The target is a DUF2147 domain-containing protein from a Leptospiraceae bacterium.

Target sequence: MSRNKIVLLTGSLLYLLSQPLFAADPDAYMGTWLTQDGDSKITLFRCGKDTNGDGKLDNACGKITWLKEPNYPAGDQEAGKPKHDRNNPNASKRSRPIQGMFLVWGFQWDGSKWAGGNIYNPTDGKTYSCFLDLQSANKLLVRGFVGVSFLGKTVYWSR

Starting minibinder: MDDFVFYNPSGWDLDSSEMTPEVKEFLRKYMKDKGIPYDKNIDLSEEQYIKLLKALKKNGFAK

Computed backbone of the complex, before any changes:
Amino acid sequence: MSRNKIVLLTGSLLYLLSQPLFAADPDAYMGTWLTQDGDSKITLFRCGKDTNGDGKLDNACGKITWLKEPNYPAGDQEAGKPKHDRNNPNASKRSRPIQGMFLVWGFQWDGSKWAGGNIYNPTDGKTYSCFLDLQSANKLLVRGFVGVSFLGKTVYWSR
Amino acid sequence: MDDFVFYNPSGWDLDSSEMTPEVKEFLRKYMKDKGIPYDKNIDLSEEQYIKLLKALKKNGFAK
């Protein structure tokens, strides 16, 4: 007599039970972060087909929302003026304020972290490839690189 | 603007968790050939970084 009607659904259930109880949460990244040097705050938010040209609100972006020193210091050629994007390689963008500008953009969720994005450095005027990897509720790994992700630089933002 | 110096060329590192086995082998041979000490806390100079990136591109491990 056939007893093969016992379906091994237990295998599928064991797969479901073996999955992490706390899957990575793309929205846990959002909010305001203090940069590693303490000189600025970056506010992360969901973006899509945004001003950076993607197709829907499935991306992450970030703006500089606070500067510890919003104006150029004494001794600078522009002392007392609000900081602006003066080292940008595009002359038409050099007058845009640093506060309120996009710093990071174009991230896609890869199932575990926000990857495939960009980070702009106003100090050298260069844009780097970037990924974000949440270490804890209050510690965000930010890795910038050129060419390959294993050759780059990591900083940590906090909140 | 100095408050955003994020990618100073000095201080570049290697993240082994982002490497394939093929890349790991290439880097071990490269570092040995160049006499560069290779461990998880390596801190490449700007010159070392530029040369390494060029070598990675030549060998198909970078764009």

All structures and changes in binding here are computed predictions, not experimental observations.

Q: What happens when the binder takes D to E at position 13, L to Q at 14 and F to A at 61?

A: The mutant ranks worse, so the starting design remains the running best. Neither settles into a reliable pose, which leaves no contacts to explain the drop.

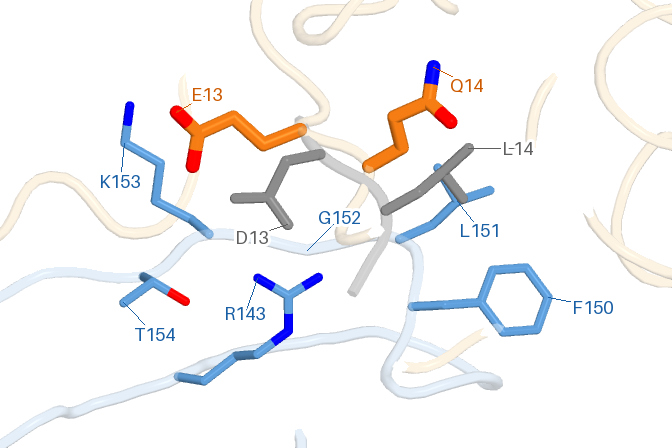
D to E at 13 and L to Q at 14 near target R143, F150 and L151, with old side chains gray, new ones orange and target residues blue. Here and below, any dashes link polar atoms that lie close in one sampled model; the text counts only contacts that most of the models share.

Q: How about F to L at position 6?

A: The ranking is about the same. With this smaller hydrophobic loop residue, the binder's placement remains uncertain, and the mutation is not kept.

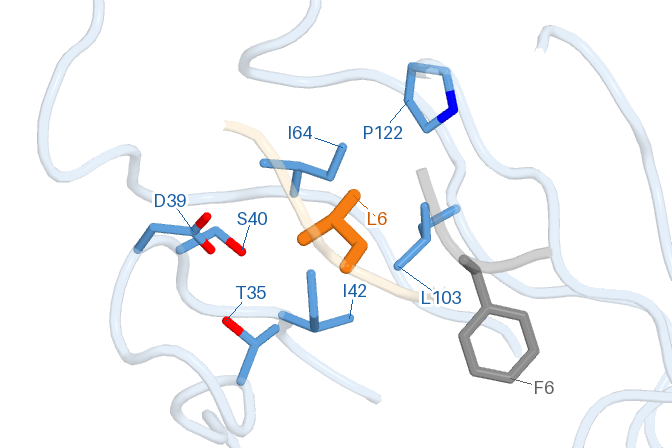
F to L at 6 near target I42, I64 and L103, with the old binder laid onto the new pose.

Q: What does E to L at position 18 do?

A: Computed binding goes up, and this becomes the running best. The binder now has a credible pose, with loop residue L18 against target F131, S149 and F150. Those aromatic rings probably suit leucine better than glutamate, whose charge is costly to shield from water.

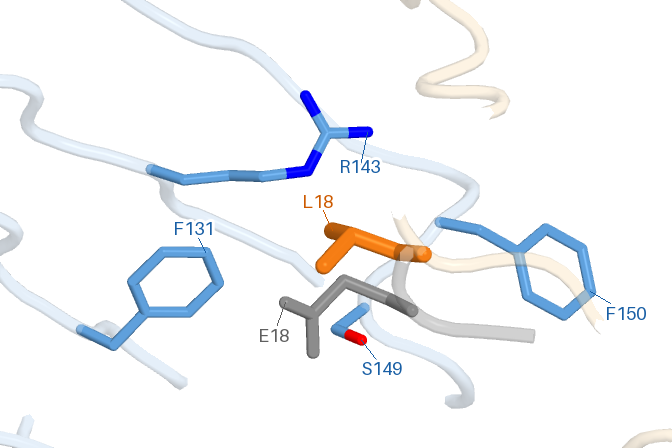
E to L at 18 with target F131, R143, S149 and F150.

Q: What about D to F at position 3, V to R at 5 and Y to A at 49?

A: This mutant ranks better, and all three mutations carry forward. Binder D3 had a backbone hydrogen bond to target K83 and a salt bridge with R86. In a shifted pose, F3 instead lies on a largely hydrophobic patch of target T35, S40, I42, I64, L103 and P122, while binder F4 moves to target Y128 and G144.

Binder R5 only grazes target K153, where V5 had a backbone hydrogen bond to D39. In the second helix, A49 keeps the tyrosine's contact with target L151 but loses its hydrogen bond to the V146 backbone. Burying F3 is a plausible source of the gain, though it is not tested alone.

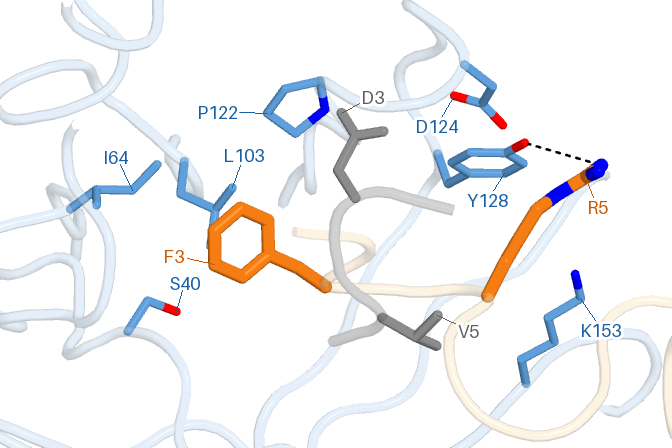
D to F at 3 and V to R at 5 near target I64, L103, P122 and K153, with the old binder laid onto the new pose.

Q: How does the binder fare with R to T at position 5, L to F at 53 and F to I at 61?

A: It ranks worse. T5 brushes target D39 and V155, F53 meets target V146 and G147 as the leucine did, and I61 rests on target F150. Binder F3 loses target I42, however, and F4 loses Y128 and K153. That looser packing may outweigh the new contacts.

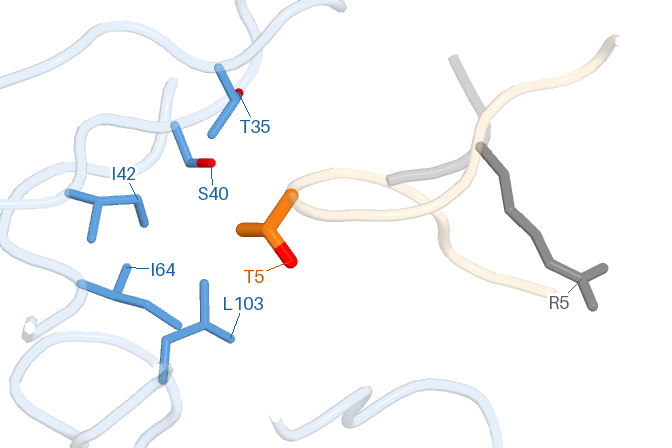
R to T at 5 near target T35, S40 and I42, with the old binder laid onto the new pose.

Q: And with R to I at position 5, L to E at 18 and D to E at 39?

A: Computed binding goes down. I5 finds target I119 and W157, and binder residue 39 has no lasting contact either way. E18 hydrogen-bonds to target S149 but puts a charge back beside F131 and F150, which fits the earlier preference for leucine. Binder F3 also slips off target I42 and L103, so the blame may be shared.

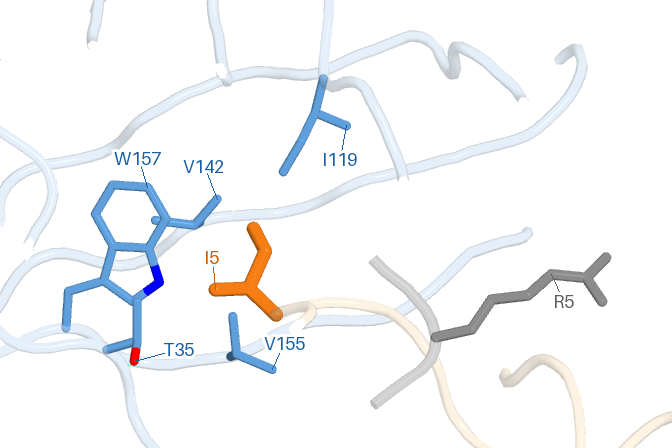
R to I at 5 near target I119, V155 and W157, with the old binder laid onto the new pose.

Q: What comes of D to Y at position 13?

A: The mutant ranks far worse. Binder D13 forms a salt bridge with target R143 and a backbone hydrogen bond with G152. Tyrosine keeps the G152 bond and makes a backbone hydrogen bond to R143, but cannot pair with its charge. That is the likeliest cost, though binder F3 and F4 also lose some of their contacts.

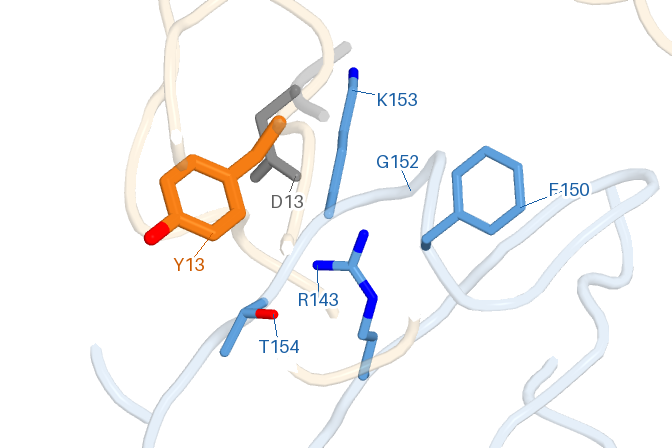
D to Y at 13 with target R143, F150 and G152.

Q: What follows from D to A at position 15, L to I at 18 and L to A at 52?

A: Computed binding falls sharply, and the pose becomes uncertain. Previously, binder D15 bonded backbone to backbone with target F150, L18 lay against F131, R143, S149 and F150, and L52 grazed L151. Alanine may support the loop or helix less well, or isoleucine's branching may fit poorly, but these effects cannot be separated.

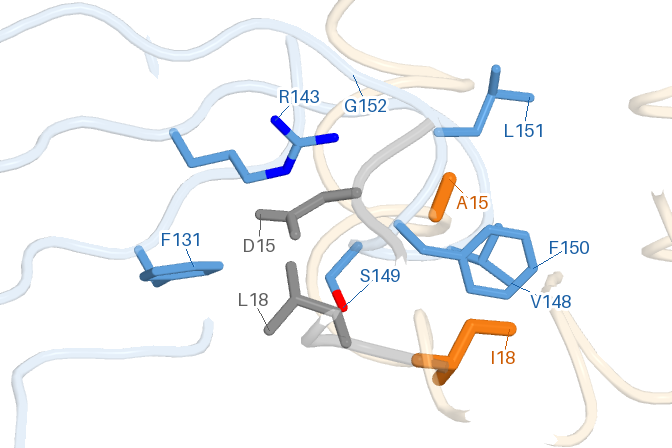
L to I at 18 and D to A at 15 near target F131, R143 and F150, with the mutant laid onto the earlier pose.

Q: Does R to H at position 5 matter?

A: The ranking barely moves, and R5 stays. Histidine packs against target D37 and hydrogen-bonds to it, where arginine merely brushed K153. Meanwhile binder M1 leaves target I98 and F3 leaves S40 and I42, perhaps cancelling the gain.

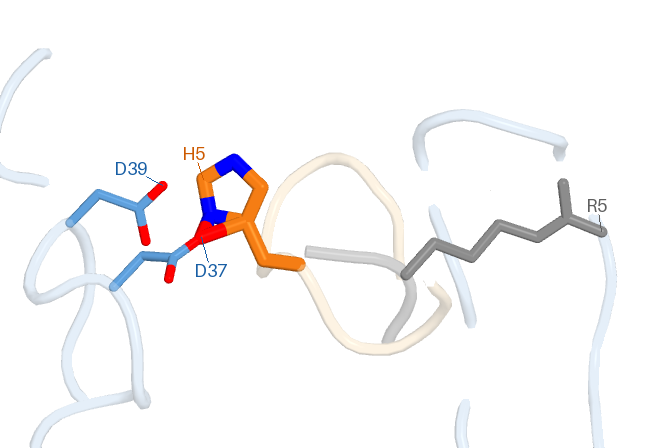
R to H at 5 near target D37 and D39, with the old binder laid onto the new pose.

Q: What about F to L at position 4 with F to T at 6?

A: This pair ranks far better and becomes the running best. The pose shifts, and binder L4 takes over the patch of target T35, I42, I64, L103 and P122. Binder F3 now lies on target I119, Y128, G144, K153 and V155, roughly where F4 was, and M1 joins it at Y128 and K153. T6 lightly touches target D37, whereas F6 had no lasting partner.

Leucine may fit its patch better, and threonine removes an idle hydrophobic ring. Neither mutation can take the credit alone.

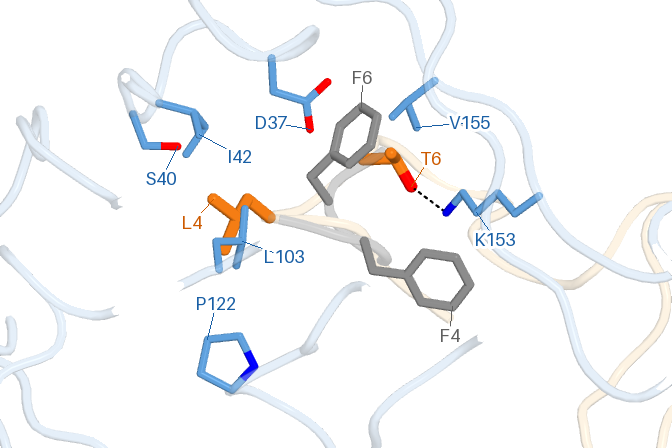
F to L at 4 and F to T at 6 near target D37, I42, L103 and P122, with the old binder laid onto the new pose.

Q: What is the effect of Y to F at position 7, L to A at 18 and L to Y at 56?

A: Computed binding drops steeply. Binder Y7 only skimmed target D37, but in a shifted pose F7 occupies I119, Y128, G144 and V155, apparently competing with binder F3. A18 no longer reaches target F131, while Y56 keeps target F150 and adds V148. The disturbed N-terminus and the shorter side chain at 18 could both contribute.

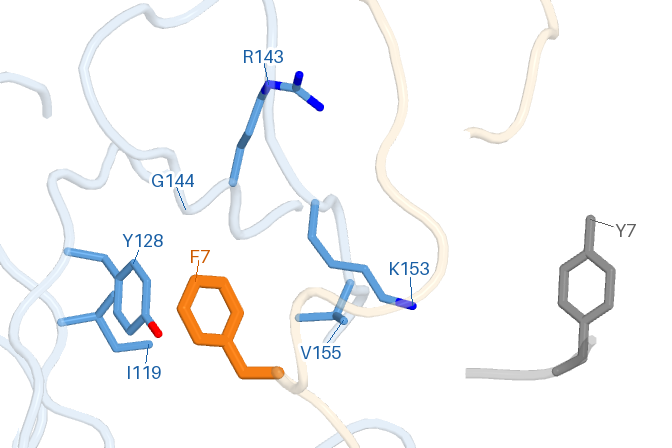
Y to F at 7 near target I119, Y128 and V155, with the old binder laid onto the new pose.

Q: How does M to F at position 19 turn out?

A: It ranks far worse. Both side chains contact target F150, but the pose shifts and binder M1 leaves target Y128, G152 and K153. A rigid ring may fit less easily than flexible methionine, although the contacts do not settle this.

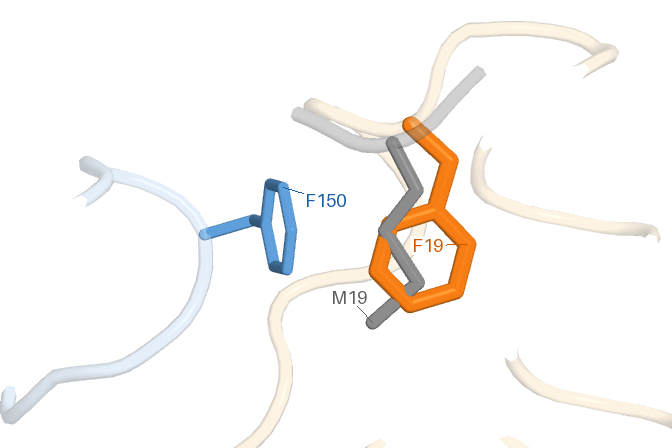
M to F at 19 with target F150.

Q: What about S to R at position 10 and K to P at 63?

A: Computed binding is essentially unchanged, and neither is kept. R10 loses serine's faint contact with target K153, and P63 gains faint ones with G147 and V148. Binder M1 again leaves target Y128, G152 and K153, so that move is not always costly.

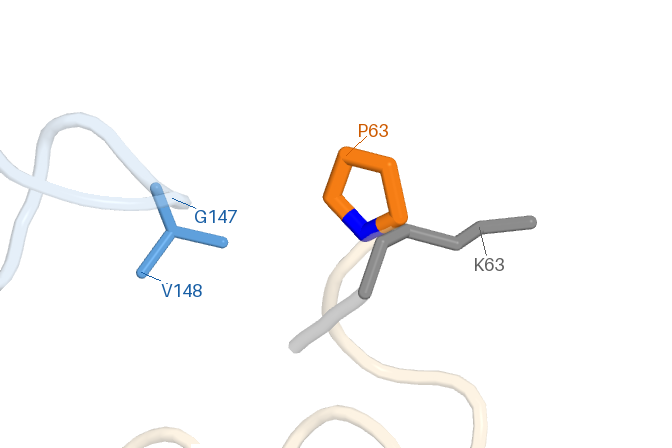
K to P at 63 with target G147 and V148.

Q: What does S to E at position 17 do?

A: The mutant ranks far worse. Neither residue holds a steady contact with the target, so contacts offer no explanation. One possibility is that another negative charge near binder D13 and D15 unsettles this loop.

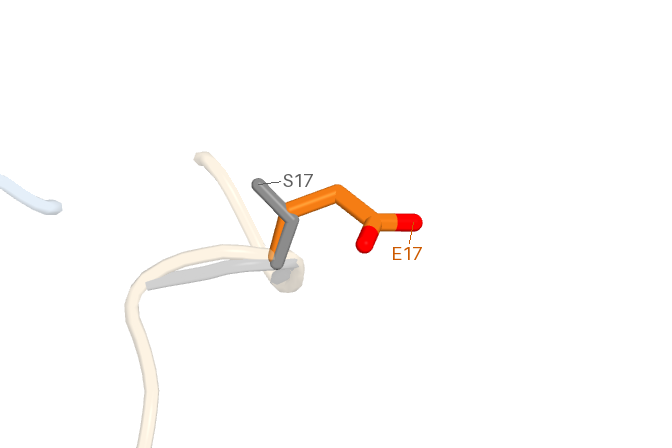
S to E at 17, with no target residue close enough to draw.

Q: How about R to H at position 5 together with L to F at 52?

A: Computed binding goes down. H5 stays loosely beside target D37 and D39, and F52 keeps the leucine's contact with target L151. However, binder L14 and L27 lose target F150, and L53 loses V146. Crowding by F52 is a reasonable suspect, since H5 was neutral before, albeit in an earlier design.

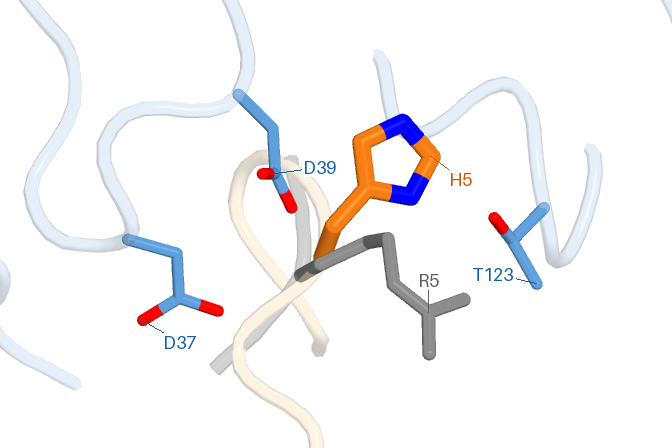
R to H at 5 with target D37, D39 and T123.

Q: And V to A at position 23?

A: It ranks about level, so V23 stays. Alanine in the first helix still reaches target F150, suggesting that valine's extra bulk is dispensable. Binder W12 loses target Y128, while L18 gains R143 and A62 gains G147 and V148.

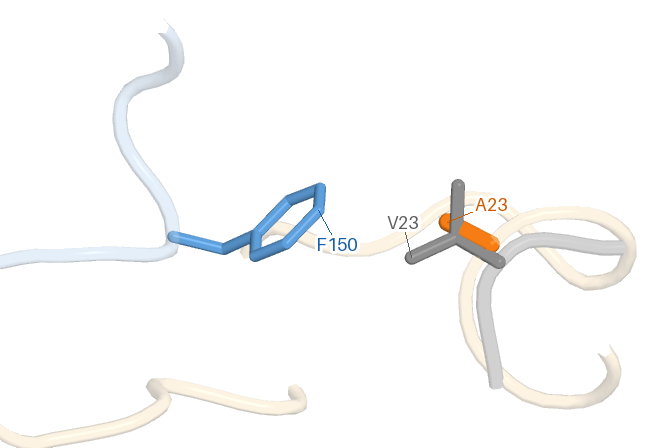
V to A at 23 with target F150.

Q: What happens with F to N at position 3?

A: The mutant ranks worse. Binder F3 covered target I119, Y128, G144, K153 and V155, whereas polar N3 only brushes D39, P73 and K83. The pose shifts and binder residues 4 to 6 gain hydrogen bonds, but these seem not to replace the ring's packing.

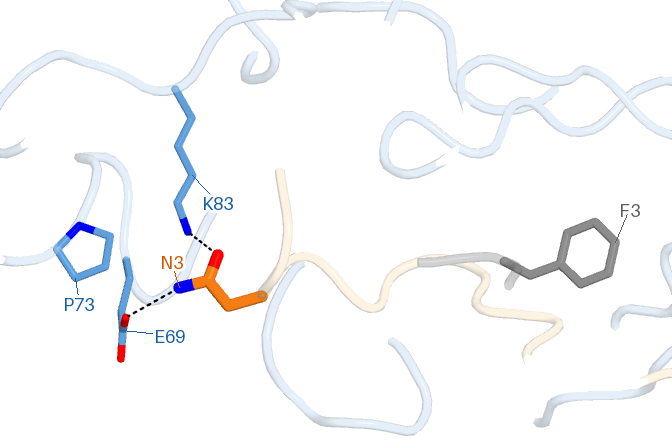
F to N at 3 near target E69, P73 and K83, with the old binder laid onto the new pose.

Q: What about D to E at position 15, E to N at 46 and A to I at 49?

A: Computed binding goes down. E15 keeps the backbone bond to target F150, and I49 sits more fully on target L151 than alanine did. N46, though, gives up glutamate's salt bridge with target K126. That may be the cost, but the pose also shifts and no mutation is isolated.

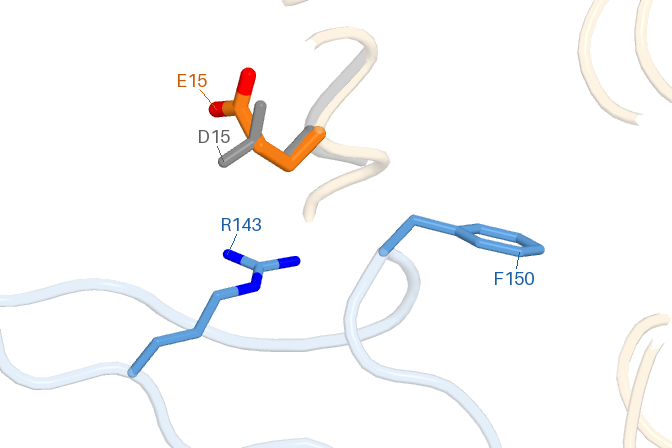
D to E at 15 with target R143 and F150.

The best design overall carries D to F at position 3, F to L at 4, V to R at 5, F to T at 6, E to L at 18 and Y to A at 49. It ranks far better than the start and has a confidently predicted interface.

Final sequence: MDFLRTYNPSGWDLDSSLMTPEVKEFLRKYMKDKGIPYDKNIDLSEEQAIKLLKALKKNGFAK

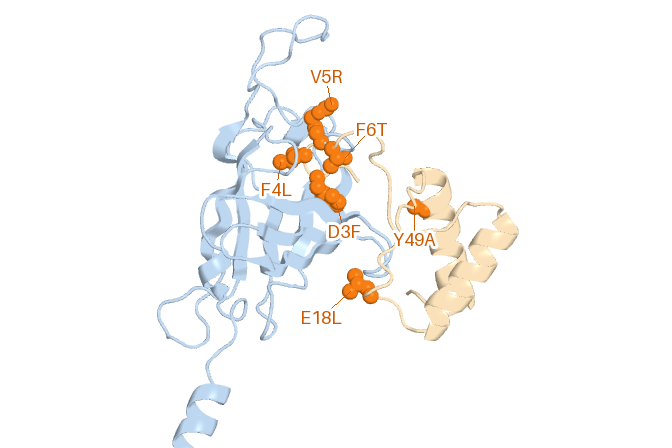
The final complex, with the target pale blue, the binder pale orange and side chains that differ from the start as orange spheres.

For this target, the predictions favor hydrophobic cover in three places. Binder L4 fills the patch around target I42, I64, L103 and P122, and an aromatic ring at binder position 3 covers target I119, Y128 and V155. The target loop bearing F150 and L151 is surrounded by binder W12, L14, L18, M19, V23, L27, L52, L53 and L56, with leucine at 18 also reaching target F131.

The favored polar contacts pair acidic binder residues with basic target ones: D13 with R143 and, less firmly established, E46 with K126. The backbones of binder residues 13 and 15 bond to target G152 and F150.

The predictions argue against removing those charges, putting asparagine at binder position 3, or placing glutamate at 17 or 18. Larger rings around target F150 and L151 also look unhelpful, most clearly at binder position 19, where phenylalanine keeps the same partner yet ranks far worse.